# Minibinder design against a Rhodospirillales cAMP-binding protein

The binder covered a largely hydrophobic surface of a cAMP-binding protein from Rhodospirillales: the face of a long, leucine-rich helix, together with neighbouring strands and shorter helices.

Target sequence: MSDTAGTPGLQRVFPRGTVIFKEGDTGHEAYLLQQGTVRIFKTTAGRKITIGRVWPFQVFGEMALLDDSPRMATALVDDDATCLVLTKEAIRTMMDQAPPGLNTLIQSLLATIRELGDDLADARSSLADHGVE

Starting binder: MSVFEEAQEFLQDQAEQAKKVLNDFEYIELLILNGLVMELAKLGDEISEFVSKEDMEEFKKEFPKLLKKQDFKGIVKLFKNLFKKVKNQ

Structure prediction before any mutation:
Amino acid sequence: MSDTAGTPGLQRVFPRGTVIFKEGDTGHEAYLLQQGTVRIFKTTAGRKITIGRVWPFQVFGEMALLDDSPRMATALVDDDATCLVLTKEAIRTMMDQAPPGLNTLIQSLLATIRELGDDLADARSSLADHGVE
Amino acid sequence: MSVFEEAQEFLQDQAEQAKKVLNDFEYIELLILNGLVMELAKLGDEISEFVSKEDMEEFKKEFPKLLKKQDFKGIVKLFKNLFKKVKNQ
Repeated sequence: MSDTAGTPGLQRVFPRGTVIFKEGDTGHEAYLLQQGTVRIFKTTAGRKITIGRVWPFQVFGEMALLDDSPRMATALVDDDATCLVLTKEAIRTMMDQAPPGLNTLIQSLLATIRELGDDLADARSSLADHGVE
Repeated sequence: MSVFEEAQEFLQDQAEQAKKVLNDFEYIELLILNGLVMELAKLGDEISEFVSKEDMEEFKKEFPKLLKKQDFKGIVKLFKNLFKKVKNQ
């Protein structure tokens, strides 16, 4: 029994070990985690680097839909997960209909995340270029 | 006590309480906003190796205060200021 009955979105269950999406894929959906846990990781030089975890009542996968970017990381189910699936169209509609102050804030956060992500990458590249630690 | 873990714990509790008073669209919008704050928190943890211990300690004192006030504009400013210290090197 879903407590989201009558709400937009399709409920989906993912067994432990399922990869919901992979780094580099085109994103078509975001997910609201209702139960279970999901691990977010990137693969660098053949190694999986966990960069975060998703707990119930968090949305994940939304950034790829908000800015039409490829998936930044892989989402792997750690404990059997139940998710509400949010389509790209549903998220776009919600953002278009959000109060102007909220939409502006979300866009500011998104732009800031991209800017600071670039700054971090630059910092890491500069360190590697100097070749000395 | 990472920046990410502190934000996650607070925002998870906040979302649980907000569900009681928000309609479904408002709730999902809040969760999207919280997800973006979580992404900033992760960046804060990742930049910590590039900033002084003193600057990181000051950041870690301020971030929870702004989070508890839901001062998201202040949060954006706090993160940008932290990253400026790296860019100006």

All structures and outcomes here were computed rather than measured, with binding predicted from a model's assessment of the interface. Each mutant was made from the parent, the best design up to that point. Edited positions belong to the binder, and the residues they touched belong to the target.

## 1. Gln8His + Ala15Arg + Ile47Pro

In binder helix 1, Gln8 grazed target Trp55 and Gln58, while Ala15 had no regular partner. Ile47, in helix 2, rested on Leu120. Computed binding fell sharply, and the model found no reliable complex. Proline may have disrupted helix 2, though its effect was not isolated.

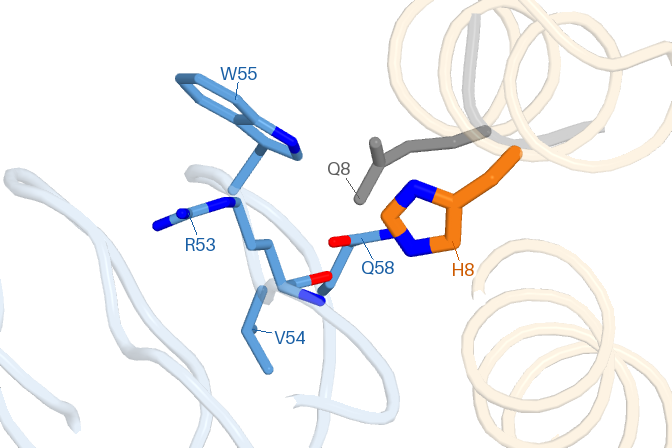
Gln8His laid onto the parent's pose near target Trp55 and Gln58, with the old side chain gray, the new orange and target residues blue. Here and below, any dashes link polar atoms that lie close in one sampled model; some don't hold up in repeat predictions, and the text doesn't count them.

## 2. Gln8Trp + Leu33Ile + Leu40Trp + Lys80Thr

Apart from Gln8, these residues faced the target's long helix: Leu33 met Leu105 and Leu109, Leu40 met Ile113, and Lys80 met Thr112. The mutant was a far poorer predicted binder and could not be placed with confidence. Tryptophan may have been too bulky at position 40.

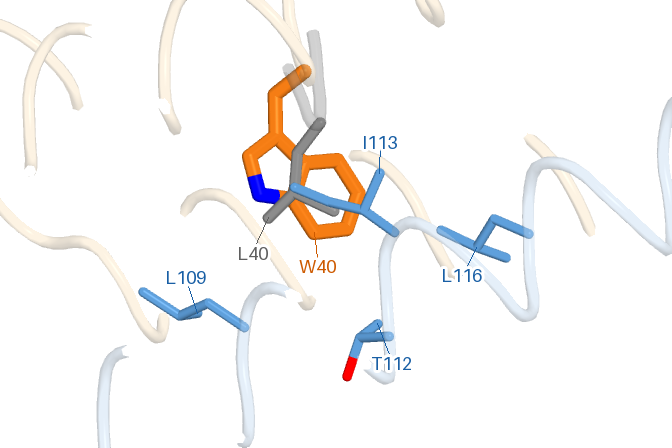
Leu40Trp beside target Leu109, Thr112, Ile113 and Leu116.

## 3. Tyr27Leu + Leu31Phe + Leu36Phe + Val37Thr

Along helix 2, Tyr27 brushed target Phe57, Leu31 covered Leu32, Phe57 and Val59, and Leu36 nestled among Met63, Ile106, Leu109 and Ile113. Val37 lacked a lasting contact. By the model, binding became much less likely. Both phenylalanines kept the old partners, and Phe36 added target Leu66 and Leu110, so their contacts did not explain the drop.

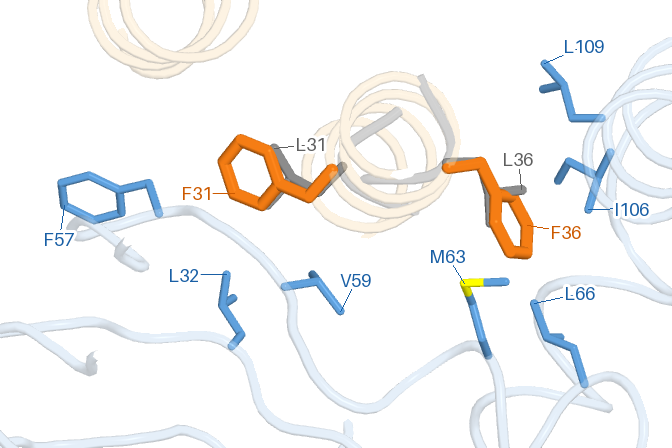
Leu36Phe and Leu31Phe among target Leu32, Phe57, Val59, Met63 and Ile106.

## 4. Ile32Leu + Leu36Ile + Ser48Glu

Ile32 leaned on target Val59, Leu36 occupied its hydrophobic pocket, and Ser48 had no consistent partner. Computed binding went down. Binder Leu32 shifted to target Leu32 and Met94, while Ile36 exchanged Met63 for Leu110. Branching nearer the backbone may have suited that pocket less well.

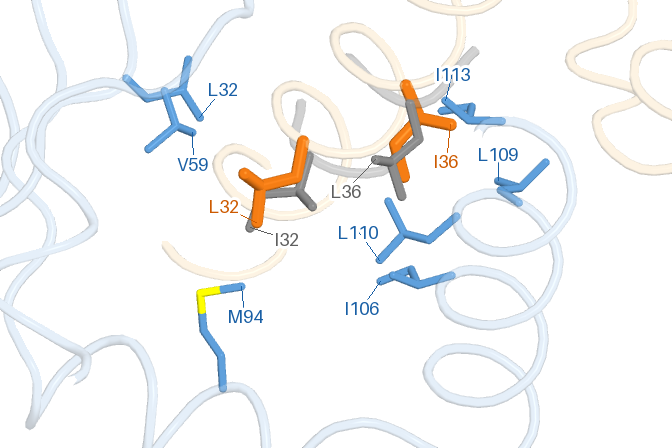
Leu36Ile and Ile32Leu with target Leu32, Met94, Ile106 and Leu110.

## 5. Glu29Ala + Glu39Thr + Glu46Tyr

Glu29 lay against target Ala98 and Leu102, and Glu39 against Ile113. Glu46 touched Leu120 and formed a salt bridge with Arg124. This mutant was far less likely to bind, by the model, and no dependable arrangement emerged. Removing the salt bridge plausibly contributed.

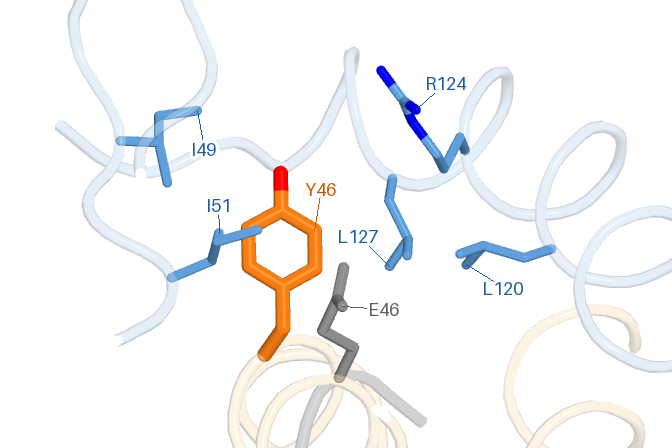
Glu46Tyr near target Leu120, Arg124 and Leu127.

## 6. Glu29Gln + Gly35Ser + Glu39Lys

Glu29 and Glu39 contacted target Ala98, Leu102 and Ile113, while Gly35, between them on helix 2, had no stable contact. The result was a better predicted binder, and all three edits were carried forward.

Gln29 kept its packing and hydrogen-bonded to the backbone of target Met94, its amide supplying a donor that glutamate lacked. Ser35 hydrogen-bonded to target Glu62 and the Val59 backbone. Lys39 formed a salt bridge with Glu62 and lay along Met63 and Ile113. These matched polar groups probably helped, although none was tested alone.

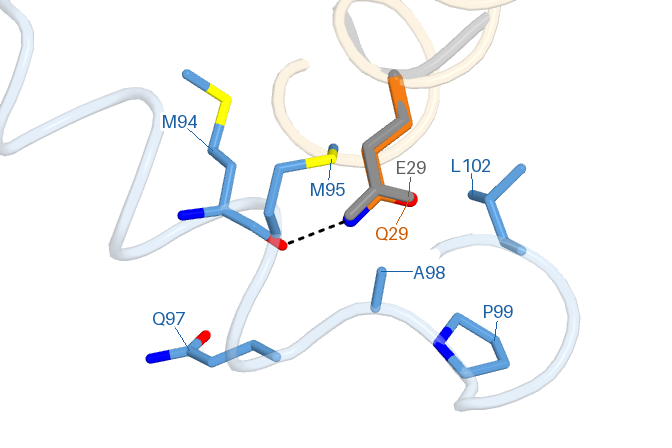
Glu29Gln beside target Met94, Ala98 and Leu102.

## 7. Val37Ser + Glu46Tyr + Phe83Leu

Val37 skimmed target Leu109, Glu46 paired with Arg124, and Phe83, in helix 4, covered Leu116 and Asp119. Computed binding dropped steeply. Ser37 still skimmed Leu109 and Leu83 met Glu115 and Leu116, but Tyr46 only grazed Leu120. The lost salt bridge was again a likely cost.

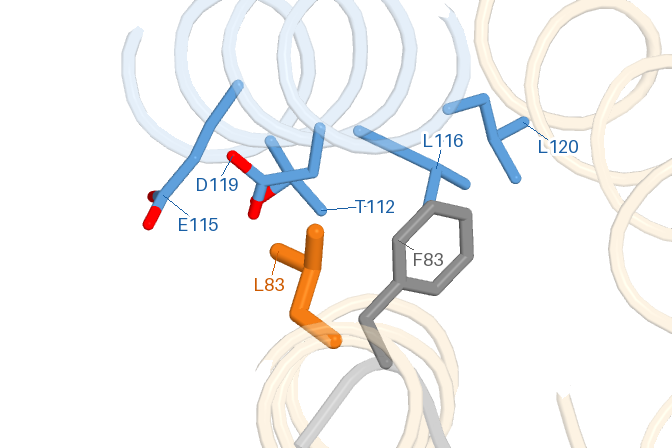
Phe83Leu facing target Glu115, Leu116 and Asp119.

## 8. Ser35Glu + Leu36Phe + Lys39Phe

Ser35 and Lys39 both held target Glu62, beside the pocket occupied by binder Leu36. The model made this a much poorer binder. Glu35 hydrogen-bonded to target Gln58 instead, and both phenylalanines found broad hydrophobic contact. That packing apparently could not replace the polar bonds to Glu62 and the Val59 backbone.

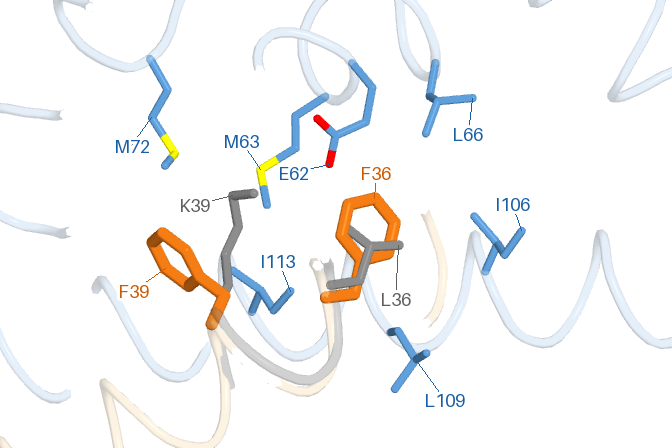
Leu36Phe and Lys39Phe around target Glu62, Met63, Leu66 and Met72.

## 9. Phe25Leu + Leu36Tyr + Val76Ala

Phe25 covered target Thr93, Met94 and Gln97, Leu36 sat between Met63 and the long helix, and Val76 touched Thr112. A large fall in computed binding followed. Leu25 and Ala76 made less contact, and Tyr36 traded Met63 for Glu62, which lost its hydrogen bond to binder Ser35. The tyrosine may have crowded that polar site.

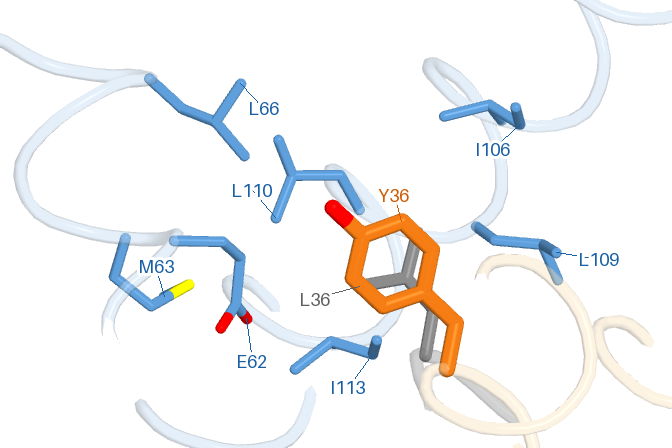
Leu36Tyr among target Glu62, Met63, Ile106 and Ile113.

## 10. Gln29Leu + Leu40Ala + Lys42Ser

Gln29 bonded to the backbone of target Met94, Leu40 pressed on Ile113, and Lys42 lightly touched Ile51. Binding was much less likely in the model. Leu29 still met Met94 but lacked the hydrogen bond, Ala40 scarcely reached Ile113, and Ser42 had no regular partner. Both polar and packing losses probably mattered.

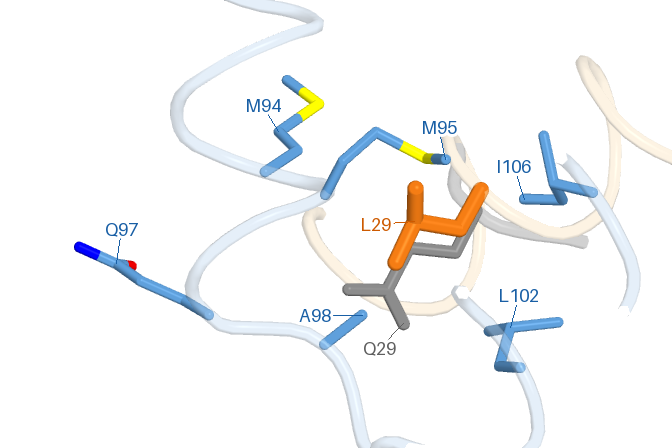
Gln29Leu near target Met94, Ala98 and Leu102.

## 11. Leu31Phe + Ser35Trp + Leu36Gln

Leu31 rested on target Leu32 and Val59, Ser35 bonded to Val59 and Glu62, and Leu36 filled its pocket. The mutant proved a far poorer predicted binder. Phe31 moved to target Gln34 and Phe57, Trp35 swapped hydrogen bonds for packing, and Gln36 touched only Leu109 and Leu110. Binder Lys39 also lost its salt bridge, suggesting that the added bulk displaced helix 2.

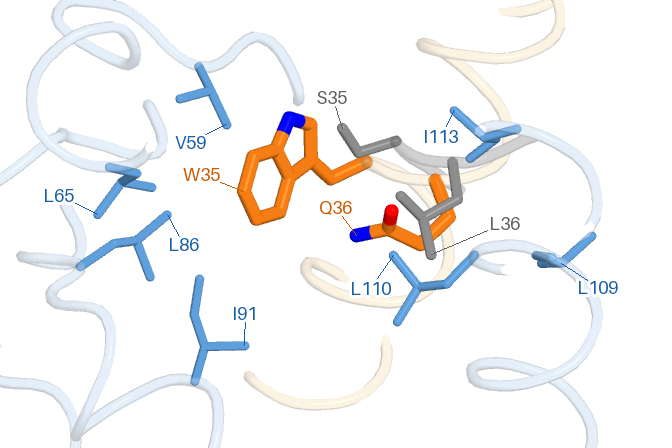
Leu36Gln and Ser35Trp with target Val59, Leu86, Leu109 and Leu110.

## 12. Leu31Val + Ile32Leu + Glu46Tyr

Leu31 lay on the target's strands, Ile32 sat loosely near Val59 and Glu62, and Glu46 paired with Arg124. Computed binding declined. Val31 kept the same partners and binder Leu32 settled against Glu62. Tyr46 retained Leu120 but lost Arg124, the most evident candidate for the decline.

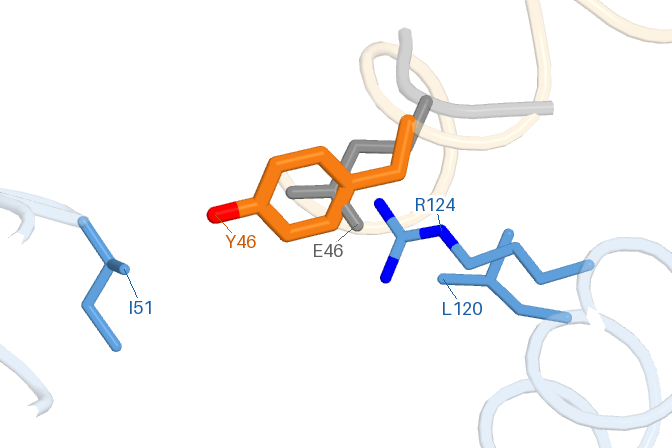
Glu46Tyr with target Ile51, Leu120 and Arg124.

## 13. Leu11His + Gln12Met + Phe25Asp + Phe83Asp

In helix 1, Leu11 had no persistent contact and Gln12 brushed target Gln58. Phe25 covered the Met94 patch, and Phe83 covered Leu116 and Asp119. Computed binding went up, and this mutant became the parent.

His11 hydrogen-bonded to the backbone of target Phe57, perhaps anchoring helix 1, while Met12 grazed Pro56 and Phe57. Asp25 retained Met94. Asp83 kept its predecessor's partners but put a negative charge near target Glu115 and Asp119, which would ordinarily be unfavorable. The gain belonged to the set, and may have come despite that edit.

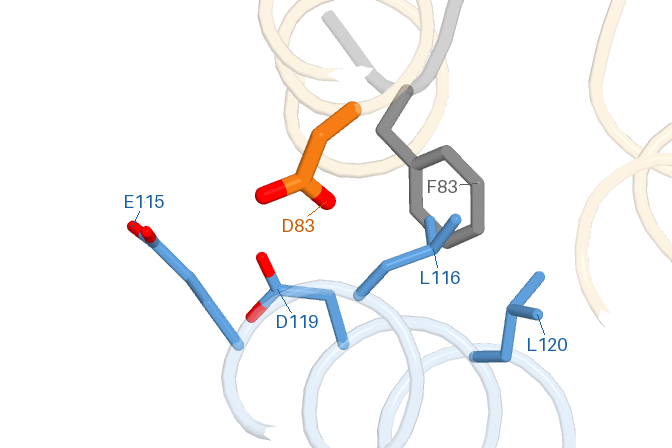
Phe83Asp facing target Glu115, Leu116, Asp119 and Leu120.

## 14. Asp24Met + Glu49Asp + Lys73Arg

Asp24 hydrogen-bonded to the backbone of target Met1, while Glu49 and Lys73 just reached Leu127 and Leu105, respectively. Predicted binding was essentially unchanged, and the parent was kept. Met24 and Asp49 had no lasting contacts, and Arg73 made only glancing ones. The bond to the target's terminus therefore seemed dispensable.

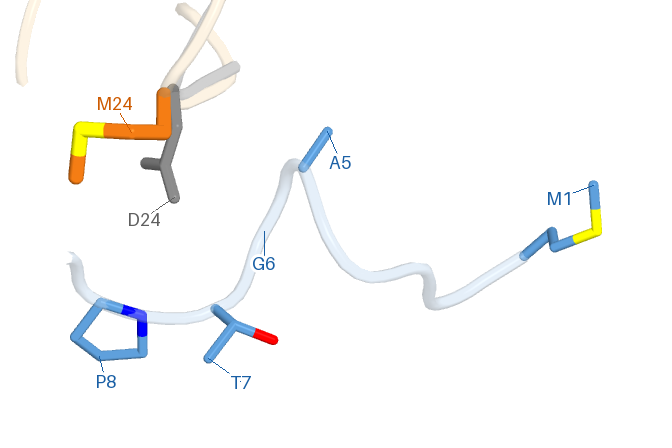
Asp24Met near target Met1, Thr7 and Pro8.

## 15. Phe4Gly + Ile32His + Leu43Gln + Lys87Arg

Phe4 had no regular partner and Ile32 only light contacts. Leu43 fitted against target Ile113, Leu116, Gly117 and Leu120, and Lys87 formed a salt bridge with Glu115. The model judged binding far less likely and gave no trustworthy complex. Polar side chains at positions 32 and 43 may have been ill suited to their mostly hydrophobic surroundings.

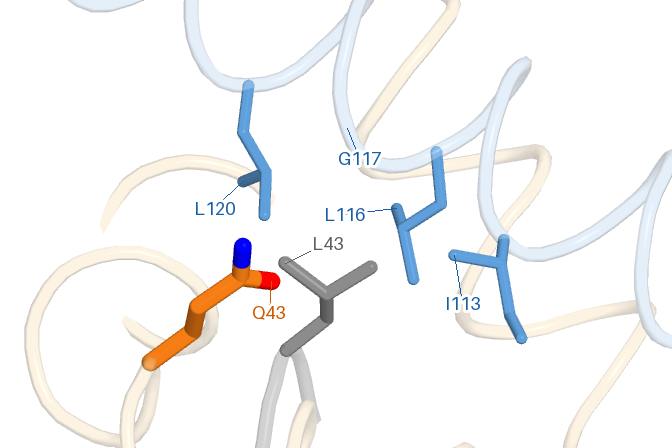
Leu43Gln laid onto the parent's pose beside target Ile113, Leu116, Gly117 and Leu120.

## 16. Leu36Thr + Leu43Glu + Asp83Phe

Both leucines gripped the target's long helix, and Asp83 sat by Glu115, Leu116 and Asp119. Computed binding plunged, leaving no reliable placement. Restoring Phe83 did not rescue the mutant, probably because two hydrophobic anchors had become polar.

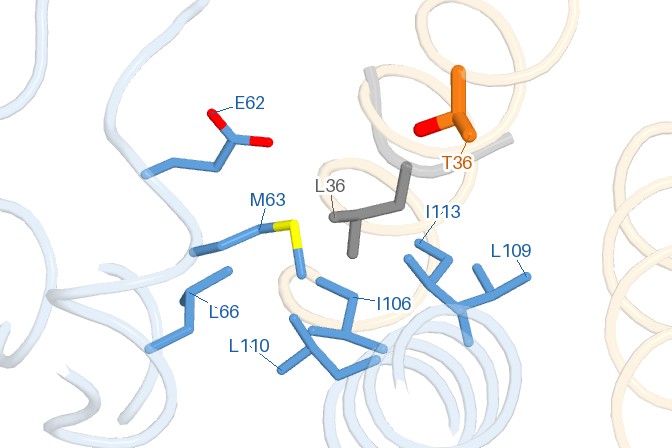
Leu36Thr laid onto the parent's pose among target Met63, Ile106, Leu109 and Ile113.

## 17. Asp25Phe + Ile32Lys + Lys87Asn

Asp25 touched target Met94, Ile32 lay loosely among Val59, Glu62, Leu66 and Ile106, and Lys87 paired with Glu115. This was a much poorer predicted binder. Phe25 still met Met94, Asn87 exchanged the salt bridge for a hydrogen bond to Asp119, and Lys32 grazed only hydrophobic residues. An unpaired charge there was a plausible penalty.

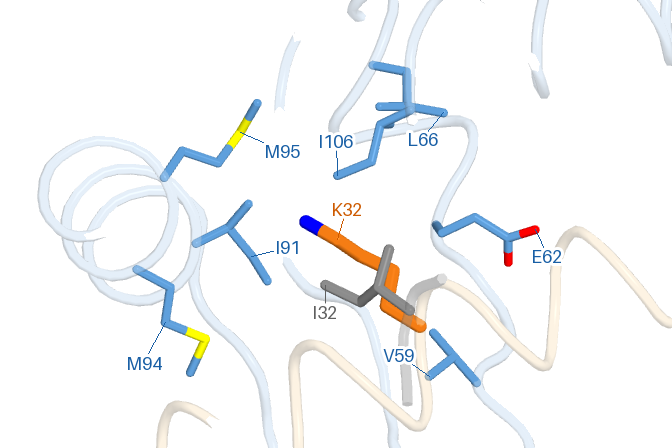
Ile32Lys among target Val59, Ile91, Met95 and Ile106.

## 18. Leu33Phe + Leu36Ile + Val76Phe + Val86Gly

Leu33 touched target Leu105 and Leu36 filled its pocket. From helix 4, Val76 met Ser108 and Leu109, and Val86 met Asp119 and Leu120. Computed binding fell a long way. The phenylalanines gained partners, but Ile36 lost Glu62, Met63 and Ile113, and Gly86 lost contact. The larger rings may have wedged the helices apart.

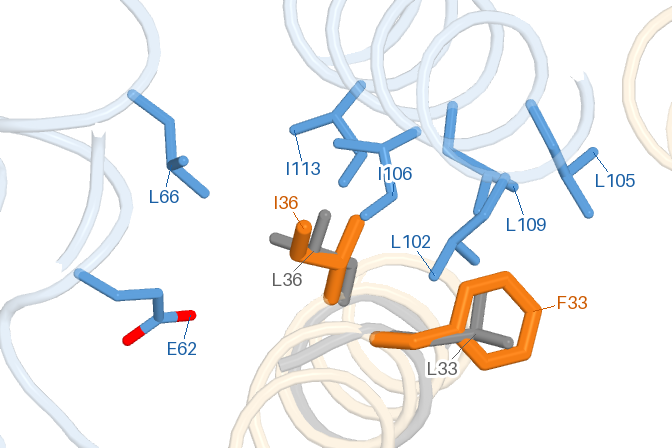
Leu36Ile and Leu33Phe with target Leu66, Leu102, Leu105 and Leu109.

## The final design and what the target wants

Mutant 13 was the best overall and a far better predicted binder than the start. It carried Leu11His + Gln12Met + Phe25Asp + Glu29Gln + Gly35Ser + Glu39Lys + Phe83Asp.

Final binder: MSVFEEAQEFHMDQAEQAKKVLNDDEYIQLLILNSLVMKLAKLGDEISEFVSKEDMEEFKKEFPKLLKKQDFKGIVKLFKNLDKKVKNQ

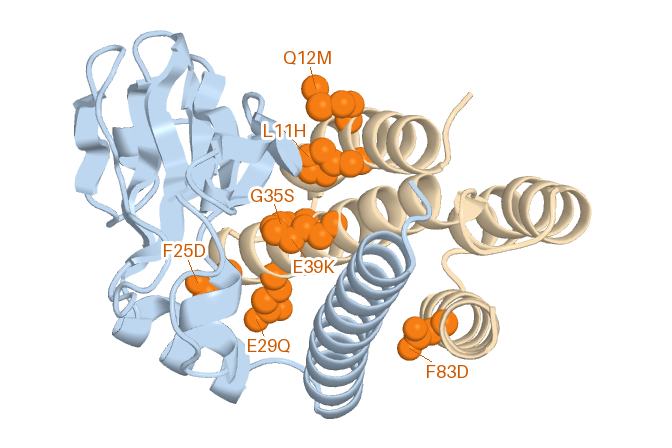
The final complex, with the target pale blue, the binder pale orange and side chains changed from the start as orange spheres.

The predictions favored a hydrophobic stripe along the target's long helix, made of leucines at binder positions 33, 36, 40 and 43, extended by Ile47 and Phe50, and flanked by Phe72, Val76, Phe79 and Val86. Binder Ile28 and Leu31 covered the neighbouring strands.

Around that stripe, they favored matched polar groups: a small hydroxyl at 35 and a positive charge at 39 for target Glu62, an acid at 46 for Arg124, and a base at 87 for Glu115. Binder Gln29 and His11 supplied hydrogen bonds to the target's backbone.

They argued against aromatic, polar or beta-branched replacements for Leu36, bulk at 35, polar residues at 32 or 43, tyrosine at 46 and proline in helix 2. Because edits always came in groups, each preference remained an inference. Larger side chains repeatedly added contacts in mutants whose computed binding fell, so fit appeared to matter more than size.